A tryptophan sits on a strand of our target, the S-adenosylmethionine decarboxylase proenzyme from Cellulomonadaceae, with a pair of glutamates just beyond it. Keep that aromatic and acidic patch in mind as we follow an antibody Fv designed against it.

Here is the target: MPTDQVNRNLVYVFDVSGGDPALLDDETTVRTCIAQVVDRAGLTPLGETSHRFAPQGFSMATLLAESHLAVHTWPEEGTAYLTLTTCRAPSSGSFEEDTRSLLRETFSAAGVTVRTLL

And here is the starting antibody: VH: EVKLVESGGGLVKPGGSLKLSCAASGFSLRKFYMSWVRQTADKRLEWVASISASGRTLYSGSVKGRFTISRDIARNILYLQMSSLRSEDTAMYYCARDREGSNGLAHWGQGTLVTVSS VL: DVVVTQTPLSLPVSLGDQASISCRSSEVIQNHLGRIYLEWYLQKPGQSPKLLIYKVSDRAPGVPDRFSGSGSGTDFTLKISRVEAEDLGVYYCFDNSNEEAKFGGGTKLEIK

Modelled complex:
């Protein structure tokens, strides 16, 4: 039958709430977290760019071989989000839950939710 | 319960120095954005300086280079070191804390008066 | 340099009147990501300022619903639908969106 077209472009969005403002504004903490997410997804980082905002807030985007990852933080609100776009699903349930747990621990967050967009 | 108590105000001659303290209780300074705001005799309010949960400092243009905001996390005390004082620095100095989960100075001390006069 | 201007400087009212206070900025009020941290404070005689409204329109805990904030861009408004005696004092807007935070000059709400 005609189309077994698979969406090749997966988007994961992780939303952090109730996070520690000091951790959310800490560049080393955010960079370490991103490196762990990329490694766990089995993706290959090619480069990155980042910006530290005043009075607070940090943003970083990592270019991956066939995808990208971005994180933005709002320490003043205790929130952040991380988006991962990839052509290759890292895993179905394990990656999402493992990443939720990592983000919750990294930022001492009250909650982390995940959405997958096609 | 959140409580902020300023101290260290007084009479000082132009060119002098003074160090204000703000004793905080009911929360940790490590987790909150803190500000000094001053009020002159004509009732105008002026933001003076802030320190973020991660320790980043900002100053108004009128005090930059003369004032230093700092904190002692272990003792939970916020400081404002004022140097090269001018008559225009005469004001009631308030210590204030952001609300949890957003910007907005939800908690204020009662203030400490600084008078710069010959 | 950013200038934040409040009008009127003095607002005499009768109890039960609606009151409206304007806050205007010389530049668009927003941070680098488009968030707007425009706040309103009330200072009663002999007291420290008290936060009424944050993020343009959100009421702080314990603030009655007769207070409402609105606006965008350079123009912001605080409205009090029915003034009560406890509402008298000086109102300040505060642009807390950027590196240089700025208070408006204040509006005194008083009984005529």
């Amino acid at each position: 039958m005609p189309t077994d077209q698979v969406n090749r472009n997966l988007v994961y969005v992780f939303d952090v709430s109730g996070g520690d403002p000091a951790l959310l504004d800490d560049e080393t903490t955010v960079r370490t977290c991103i490196a762990q997410v990329v490694d766990r997804a089995g993706l290959t980082p090619l480069g990155e760019t980042s910006h530290r905002f005043a009075p607070q807030g940090f943003s970083m985007a990592t270019l991956l071989a066939e995808s990208h990852l971005a994180v933005h933080t709002w320490p003043e609100e205790g929130t952040a989000y991380l988006t991962l776009t990839t052509c290759r699903a890292p895993s179905s349930g394990s990656f999402e839950e493992d990443t939720r747990s990592l983000l919750r621990e990294t930022f001492s967050a009250a909650g982390v939710t995940v959405r997958t967009l096609l | 319960e959140v409580k902020l108590v300023e101290s260290g105000g007084g009479l000082v001659k132009p060119g002098g120095s003074l160090k204000l303290s703000c004793a905080a209780s009911g929360f940790s300074l490590r987790k909150f954005y803190m500000s000094w705001v001053r009020q002159t005799a004509d009732k105008r309010l002026e933001w003076v300086a802030s320190i973020s949960a991660s320790g980043r400092t900002l100053y108004s243009g009128s005090v930059k280079g003369r004032f230093t905001i700092s904190r002692d996390i272990a003792r939970n005390i916020l400081y404002l070191q004022m140097s090269s004082l001018r008559s225009e620095d005469t004001a009631m100095y308030y210590c204030a804390r952001d609300r949890e989960g957003s910007n907005g100075l939800a908690h204020w001390g009662q203030g400490t008066l600084v008078t710069v006069s010959s | 340099d950013v200038v934040v201007t409040q009008t009127p400087l003095s607002l005499p009212v009768s109890l039960g009147d609606q009151a409206s206070i304007s806050c205007r900025s010389s530049e668009v009020i927003q941070n680098h990501l488009g968030r707007i941290y425009l706040e309103w404070y009330l200072q009663k005689p002999g007291q420290s300022p008290k936060l009424l409204i944050y993020k343009v329109s959100d009421r702080a805990p314990g603030v009655p619903d007769r207070f409402s904030g609105s606006g965008s861009g350079t123009d912001f408004t605080l409205k009090i639908s029915r003034v009560e005696a406890e509402d008298l004092g000086v109102y300040y807007c505060f642009d807390n969106s950027n590196e240089e935070a700025k208070f408006g000059g204040g509006t005194k709400l008083e009984i005529k």

Nothing was measured in a lab: structures and outcomes alike were computer predictions. Numbering runs sequentially along each chain.

At the start, the light chain met that tryptophan, Trp74, along with target Phe53, Glu76 and Glu77. The heavy chain reached target Asp20, Asp25, Glu76 and the loop around Pro55. We'll compare each variant with the best design so far, which I'll call the reference.

## Heavy-chain K31R

In the prediction, the heavy-chain K31R variant looked like neither a better nor a worse binder than the reference. In CDR-H1, the lysine had only grazed target Asp20 and Pro21, whereas arginine formed a salt bridge with Asp20. Heavy-chain Arg30 already paired with that aspartate, so perhaps another positive partner added little. The change was not kept.

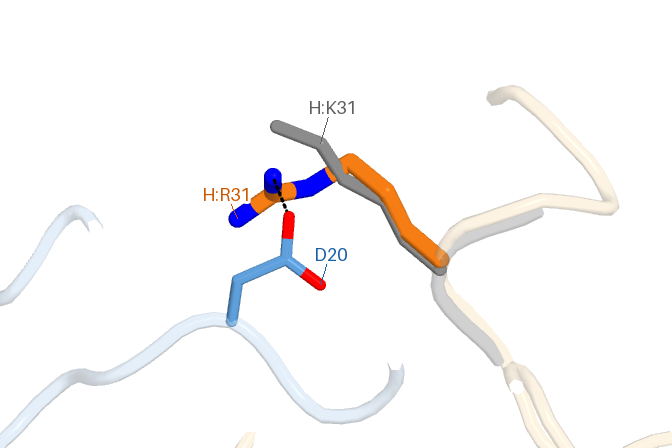
Heavy-chain K31R beside target Asp20, with the old side chain in gray, the new one in orange and the target in blue. Throughout, dashed lines are the polar contacts of just the one model drawn; some don't hold up in repeat predictions, and the text doesn't count them.

## Heavy-chain L58V, light-chain H32I/L33I

There was reason to expect that heavy-chain L58V with light-chain H32I/L33I made binding much weaker. The original side chains had rested against target Pro55, Phe53 and Trp74, respectively. Afterward, the antibody could not be placed reliably. Valine and isoleucine branch close to the backbone and may have fitted those surfaces poorly, but we can't single out one change. The reference stood.

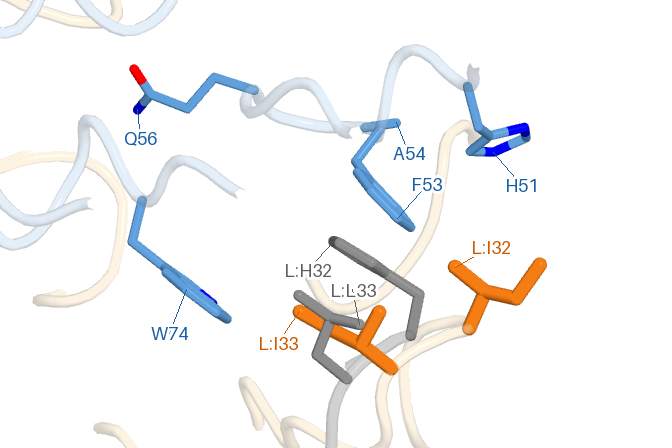
Light-chain H32I/L33I near target Phe53, Ala54 and Trp74.

## Heavy-chain L58W

Swapping in heavy-chain L58W was predicted to leave a far weaker binder. This CDR-H2 leucine had lain against target Pro55, and with tryptophan no trustworthy arrangement emerged. My reading is that the spot suited a modest hydrophobic side chain and lacked room for an indole. Leucine stayed.

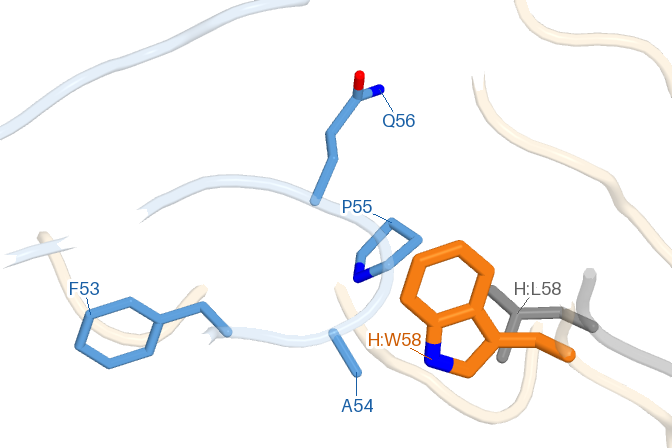
Heavy-chain L58W with target Phe53, Ala54, Pro55 and Gln56.

## Light-chain R35V

Light-chain R35V sharply weakened predicted binding. The arginine, in CDR-L1, had both leaned on target Trp74 and formed a salt bridge with Glu77. Valine has neither that reach nor that charge, which may explain why the modelled complex became uncertain. The change was dropped.

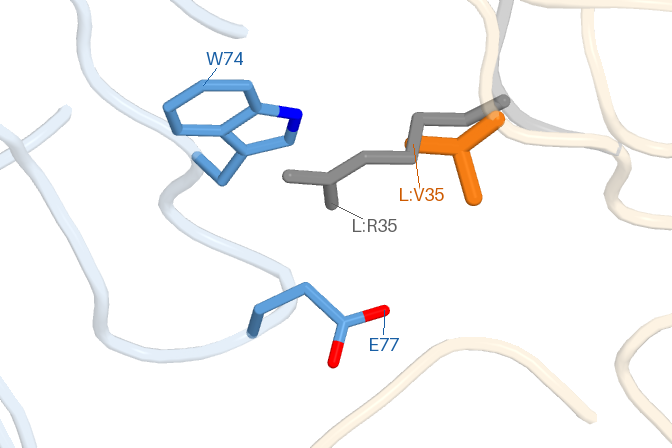
Light-chain R35V beside target Trp74 and Glu77.

## Light-chain R35K

The light-chain R35K variant looked, as modelled, like a far worse binder than the reference. Lysine preserved the positive charge, yet gave no dependable picture of the complex. Taken with valine, that suggests charge alone was insufficient: arginine's flat guanidinium group may have been needed to serve target Trp74 and Glu77 together. Arginine remained.

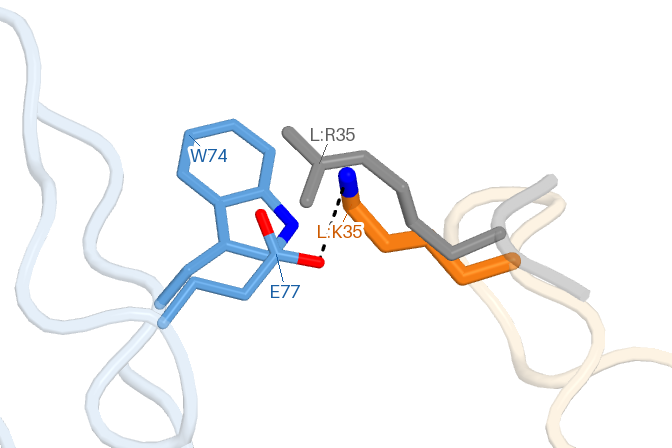
Light-chain R35K with target Trp74 and Glu77.

## Light-chain L33F

There was reason to expect that light-chain L33F made binding neither stronger nor weaker. In CDR-L1, leucine had touched target Trp74, and phenylalanine extended the contact to Phe53 and His72. The larger ring apparently fitted among these aromatic residues, but notice that more contact brought no clear benefit. We still had the starting design as our reference.

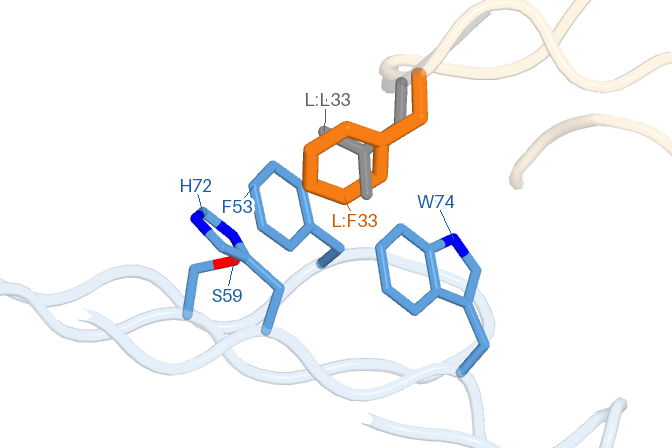
Light-chain L33F among target Phe53, Ser59, His72 and Trp74.

## Heavy-chain G101N, light-chain H32A/N98L

Introducing heavy-chain G101N with light-chain H32A/N98L was predicted to leave a weaker binder. Heavy-chain Asn101, in CDR-H3, only skimmed the target around Gly19 and Glu76. Light-chain Ala32 still met target Phe53, now joined by light-chain Leu33, while the CDR-L3 leucine lost asparagine's faint contact with target Pro55. Losing the histidine ring may have mattered, but these small shifts didn't identify a cause. None of the changes went forward.

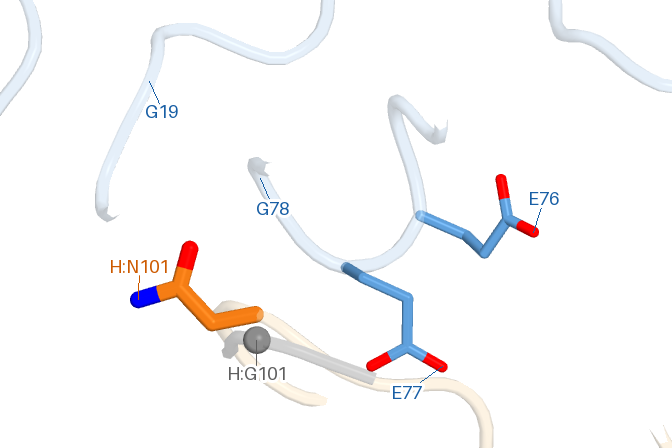
Heavy-chain G101N near target Gly19, Glu76, Glu77 and Gly78.

## Heavy-chain K31R/S52T, light-chain L33R

Heavy-chain K31R/S52T with light-chain L33R strengthened predicted binding. Where leucine had met only target Trp74, light-chain Arg33 lay against both Phe53 and Trp74, and hydrogen-bonded to target Ser59 and the Thr73 backbone. Heavy-chain Arg31 bridged to target Asp20, while heavy-chain Thr52, like the serine before it, stayed at the margin.

The neighbors adjusted, too. Heavy-chain Arg56 settled against target Pro55, heavy-chain Tyr33 eased off target Pro55 and Gln56, and light-chain His32 lost its packing with target Phe53.

Light-chain Arg33 is a tempting explanation, since it offered hydrogen bonds that leucine and phenylalanine could not, and K31R alone had made no clear difference. But L33R was never tried by itself. The whole combination became the reference.

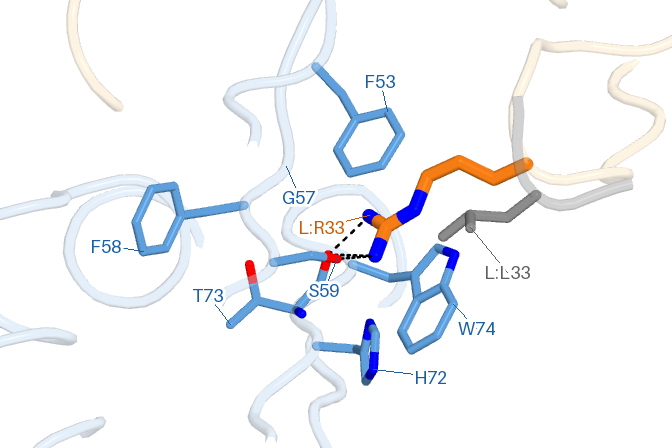
Light-chain L33R among target Phe53, Ser59, Thr73 and Trp74.

## Heavy-chain G101M

The heavy-chain G101M variant looked, by computation, like no better or worse a binder than the reference. Glycine had brushed target Glu76 through Gly78, and methionine added only glancing contacts with target Gly18 and Gly19. Heavy-chain Tyr33 also returned to target Pro55. There seemed to be room for methionine but little for it to grip, and glycine stayed.

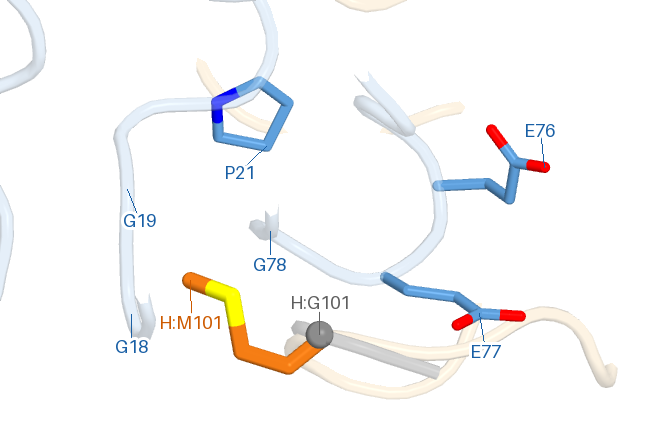
Heavy-chain G101M near target Gly18, Gly19, Glu76 and Glu77.

## Heavy-chain R99L

There was reason to expect that heavy-chain R99L made binding stronger. Neither residue at this CDR-H3 position had a consistent contact with the target, so the contacts don't explain the gain. Leucine might have helped organize the loop, though that is conjecture. This variant became the reference.

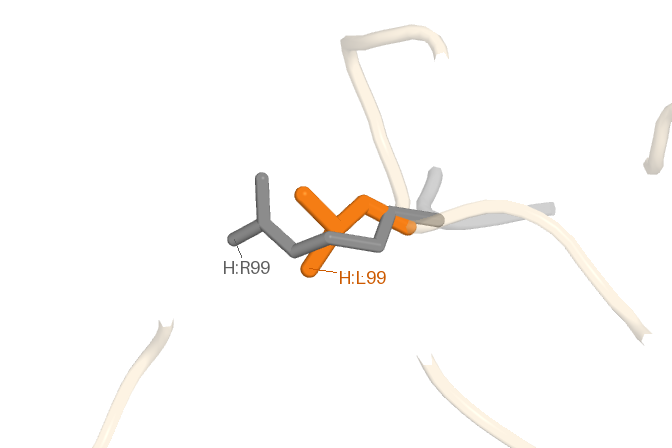
Heavy-chain R99L, with no target residue near enough to show.

## Heavy-chain R31Y/R56H, light-chain Y37F

Swapping in heavy-chain R31Y/R56H with light-chain Y37F was expected to leave a much weaker binder. Consider what had been there. Heavy-chain Arg31 had paired with target Asp20. Heavy-chain Arg56, in CDR-H2, had paired with target Asp25 and hydrogen-bonded to the backbone of Phe53 and Pro55. Light-chain Tyr37, in CDR-L1, had hydrogen-bonded to target Glu76 and Glu77.

With those charges and that hydroxyl gone, no reliable placement remained. Stripping polar partners from an acidic surface probably hurt, but each change's share is unknown. The reference held.

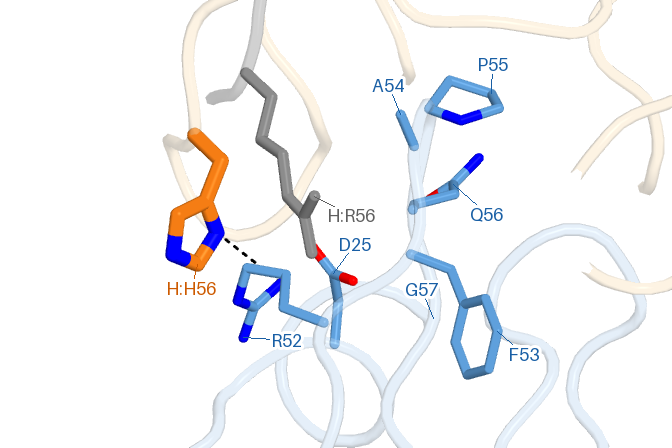
Heavy-chain R56H with target Asp25, Arg52, Phe53 and Pro55.

## Heavy-chain R30T

Heavy-chain R30T left predicted binding essentially unchanged. A CDR-H1 salt bridge to target Asp20 gave way to slight contact with Asp20 and Ala22. With heavy-chain Arg31 next door, that bridge may have been dispensable. The reference kept its arginine.

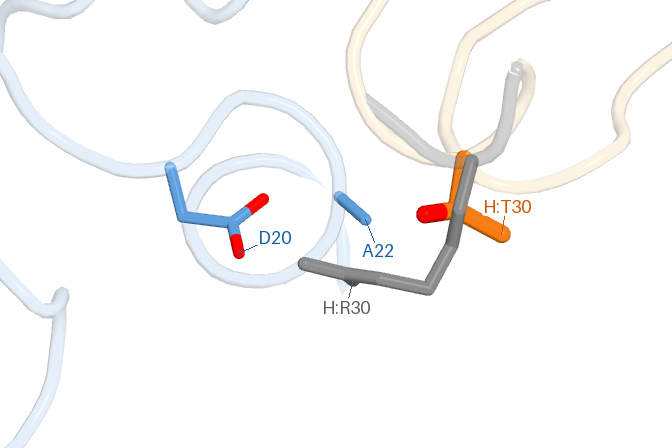
Heavy-chain R30T beside target Asp20 and Ala22.

## Heavy-chain G104A

In the prediction, the heavy-chain G104A variant looked like a better binder than the reference. Neither glycine nor alanine steadily touched the target. But their CDR-H3 neighbor, heavy-chain Asn103, gained a hydrogen bond to target Gln56 and recovered its packing against Glu76. Alanine restricts backbone freedom, so it may have held that neighbor in place. The change was carried forward.

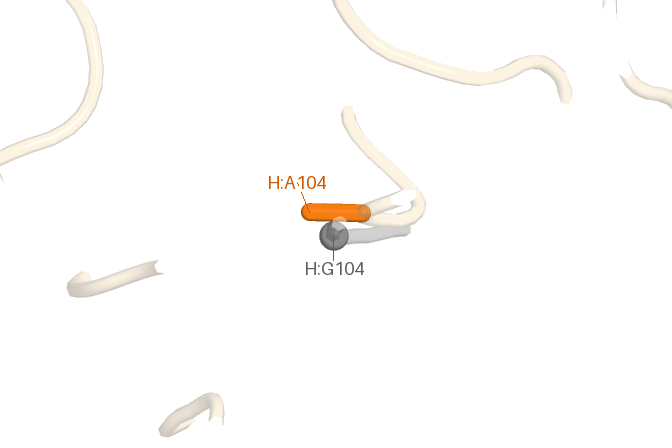
Heavy-chain G104A, with no target residue close enough to draw.

## Heavy-chain Y33N/T52I/S102K

There was reason to expect that heavy-chain Y33N/T52I/S102K made binding far weaker. In CDR-H1, Asn33 grazed target Gln56 as tyrosine had, while in CDR-H2, Ile52 pressed closer to it than threonine had. In CDR-H3, Lys102 lost serine's backbone hydrogen bond with target Glu76. Heavy-chain Asn103 took over that bond but gave up its own to target Gln56.

Elsewhere, heavy-chain Arg56 lost its packing against target Arg52, and light-chain Glu99 gained contact with target Pro55. The pattern suggests a displaced CDR-H3, although no single change can be blamed. The variant was set aside.

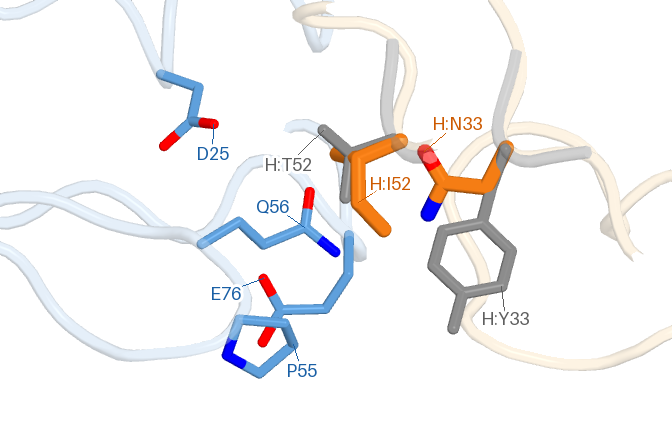
Heavy-chain Y33N/T52I with target Asp25, Pro55, Gln56 and Glu76.

## What the predictions favored

So the best design carried heavy-chain K31R/S52T/R99L/G104A and light-chain L33R, and it was predicted to bind far better than the start, with a confidently modelled interface.

Here is its sequence: VH: EVKLVESGGGLVKPGGSLKLSCAASGFSLRRFYMSWVRQTADKRLEWVASITASGRTLYSGSVKGRFTISRDIARNILYLQMSSLRSEDTAMYYCARDLEGSNALAHWGQGTLVTVSS VL: DVVVTQTPLSLPVSLGDQASISCRSSEVIQNHRGRIYLEWYLQKPGQSPKLLIYKVSDRAPGVPDRFSGSGSGTDFTLKISRVEAEDLGVYYCFDNSNEEAKFGGGTKLEIK

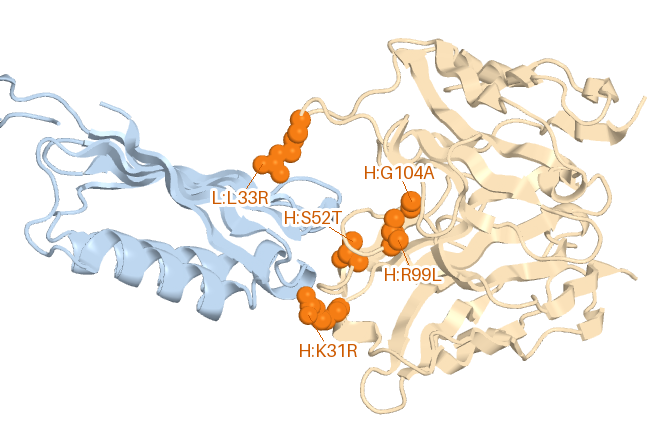
The final complex, with the target in pale blue, the antibody in pale orange and the side chains that differ from the start as orange spheres.

What should you take away? Around target Trp74, the predictions favored side chains that combined packing with polar bonding: light-chain Arg33 and Arg35, with light-chain Tyr37 serving the nearby glutamates. They favored a CDR-H1 arginine facing target Asp20, heavy-chain Ser54 and Arg56 facing target Asp25, and a medium-sized hydrophobe, heavy-chain Leu58, against target Pro55. In CDR-H3, they favored Ser102 and Asn103 at the interface, with Leu99 and Ala104 just off it.

They argued against valine or even lysine at light-chain 35, and against tryptophan at heavy-chain 58. Combinations that removed partners of the acidic residues, trimmed the packing side chains or disturbed CDR-H3's backbone bond fared poorly too. Where added bulk merely touched more of this target, the predictions offered no reward.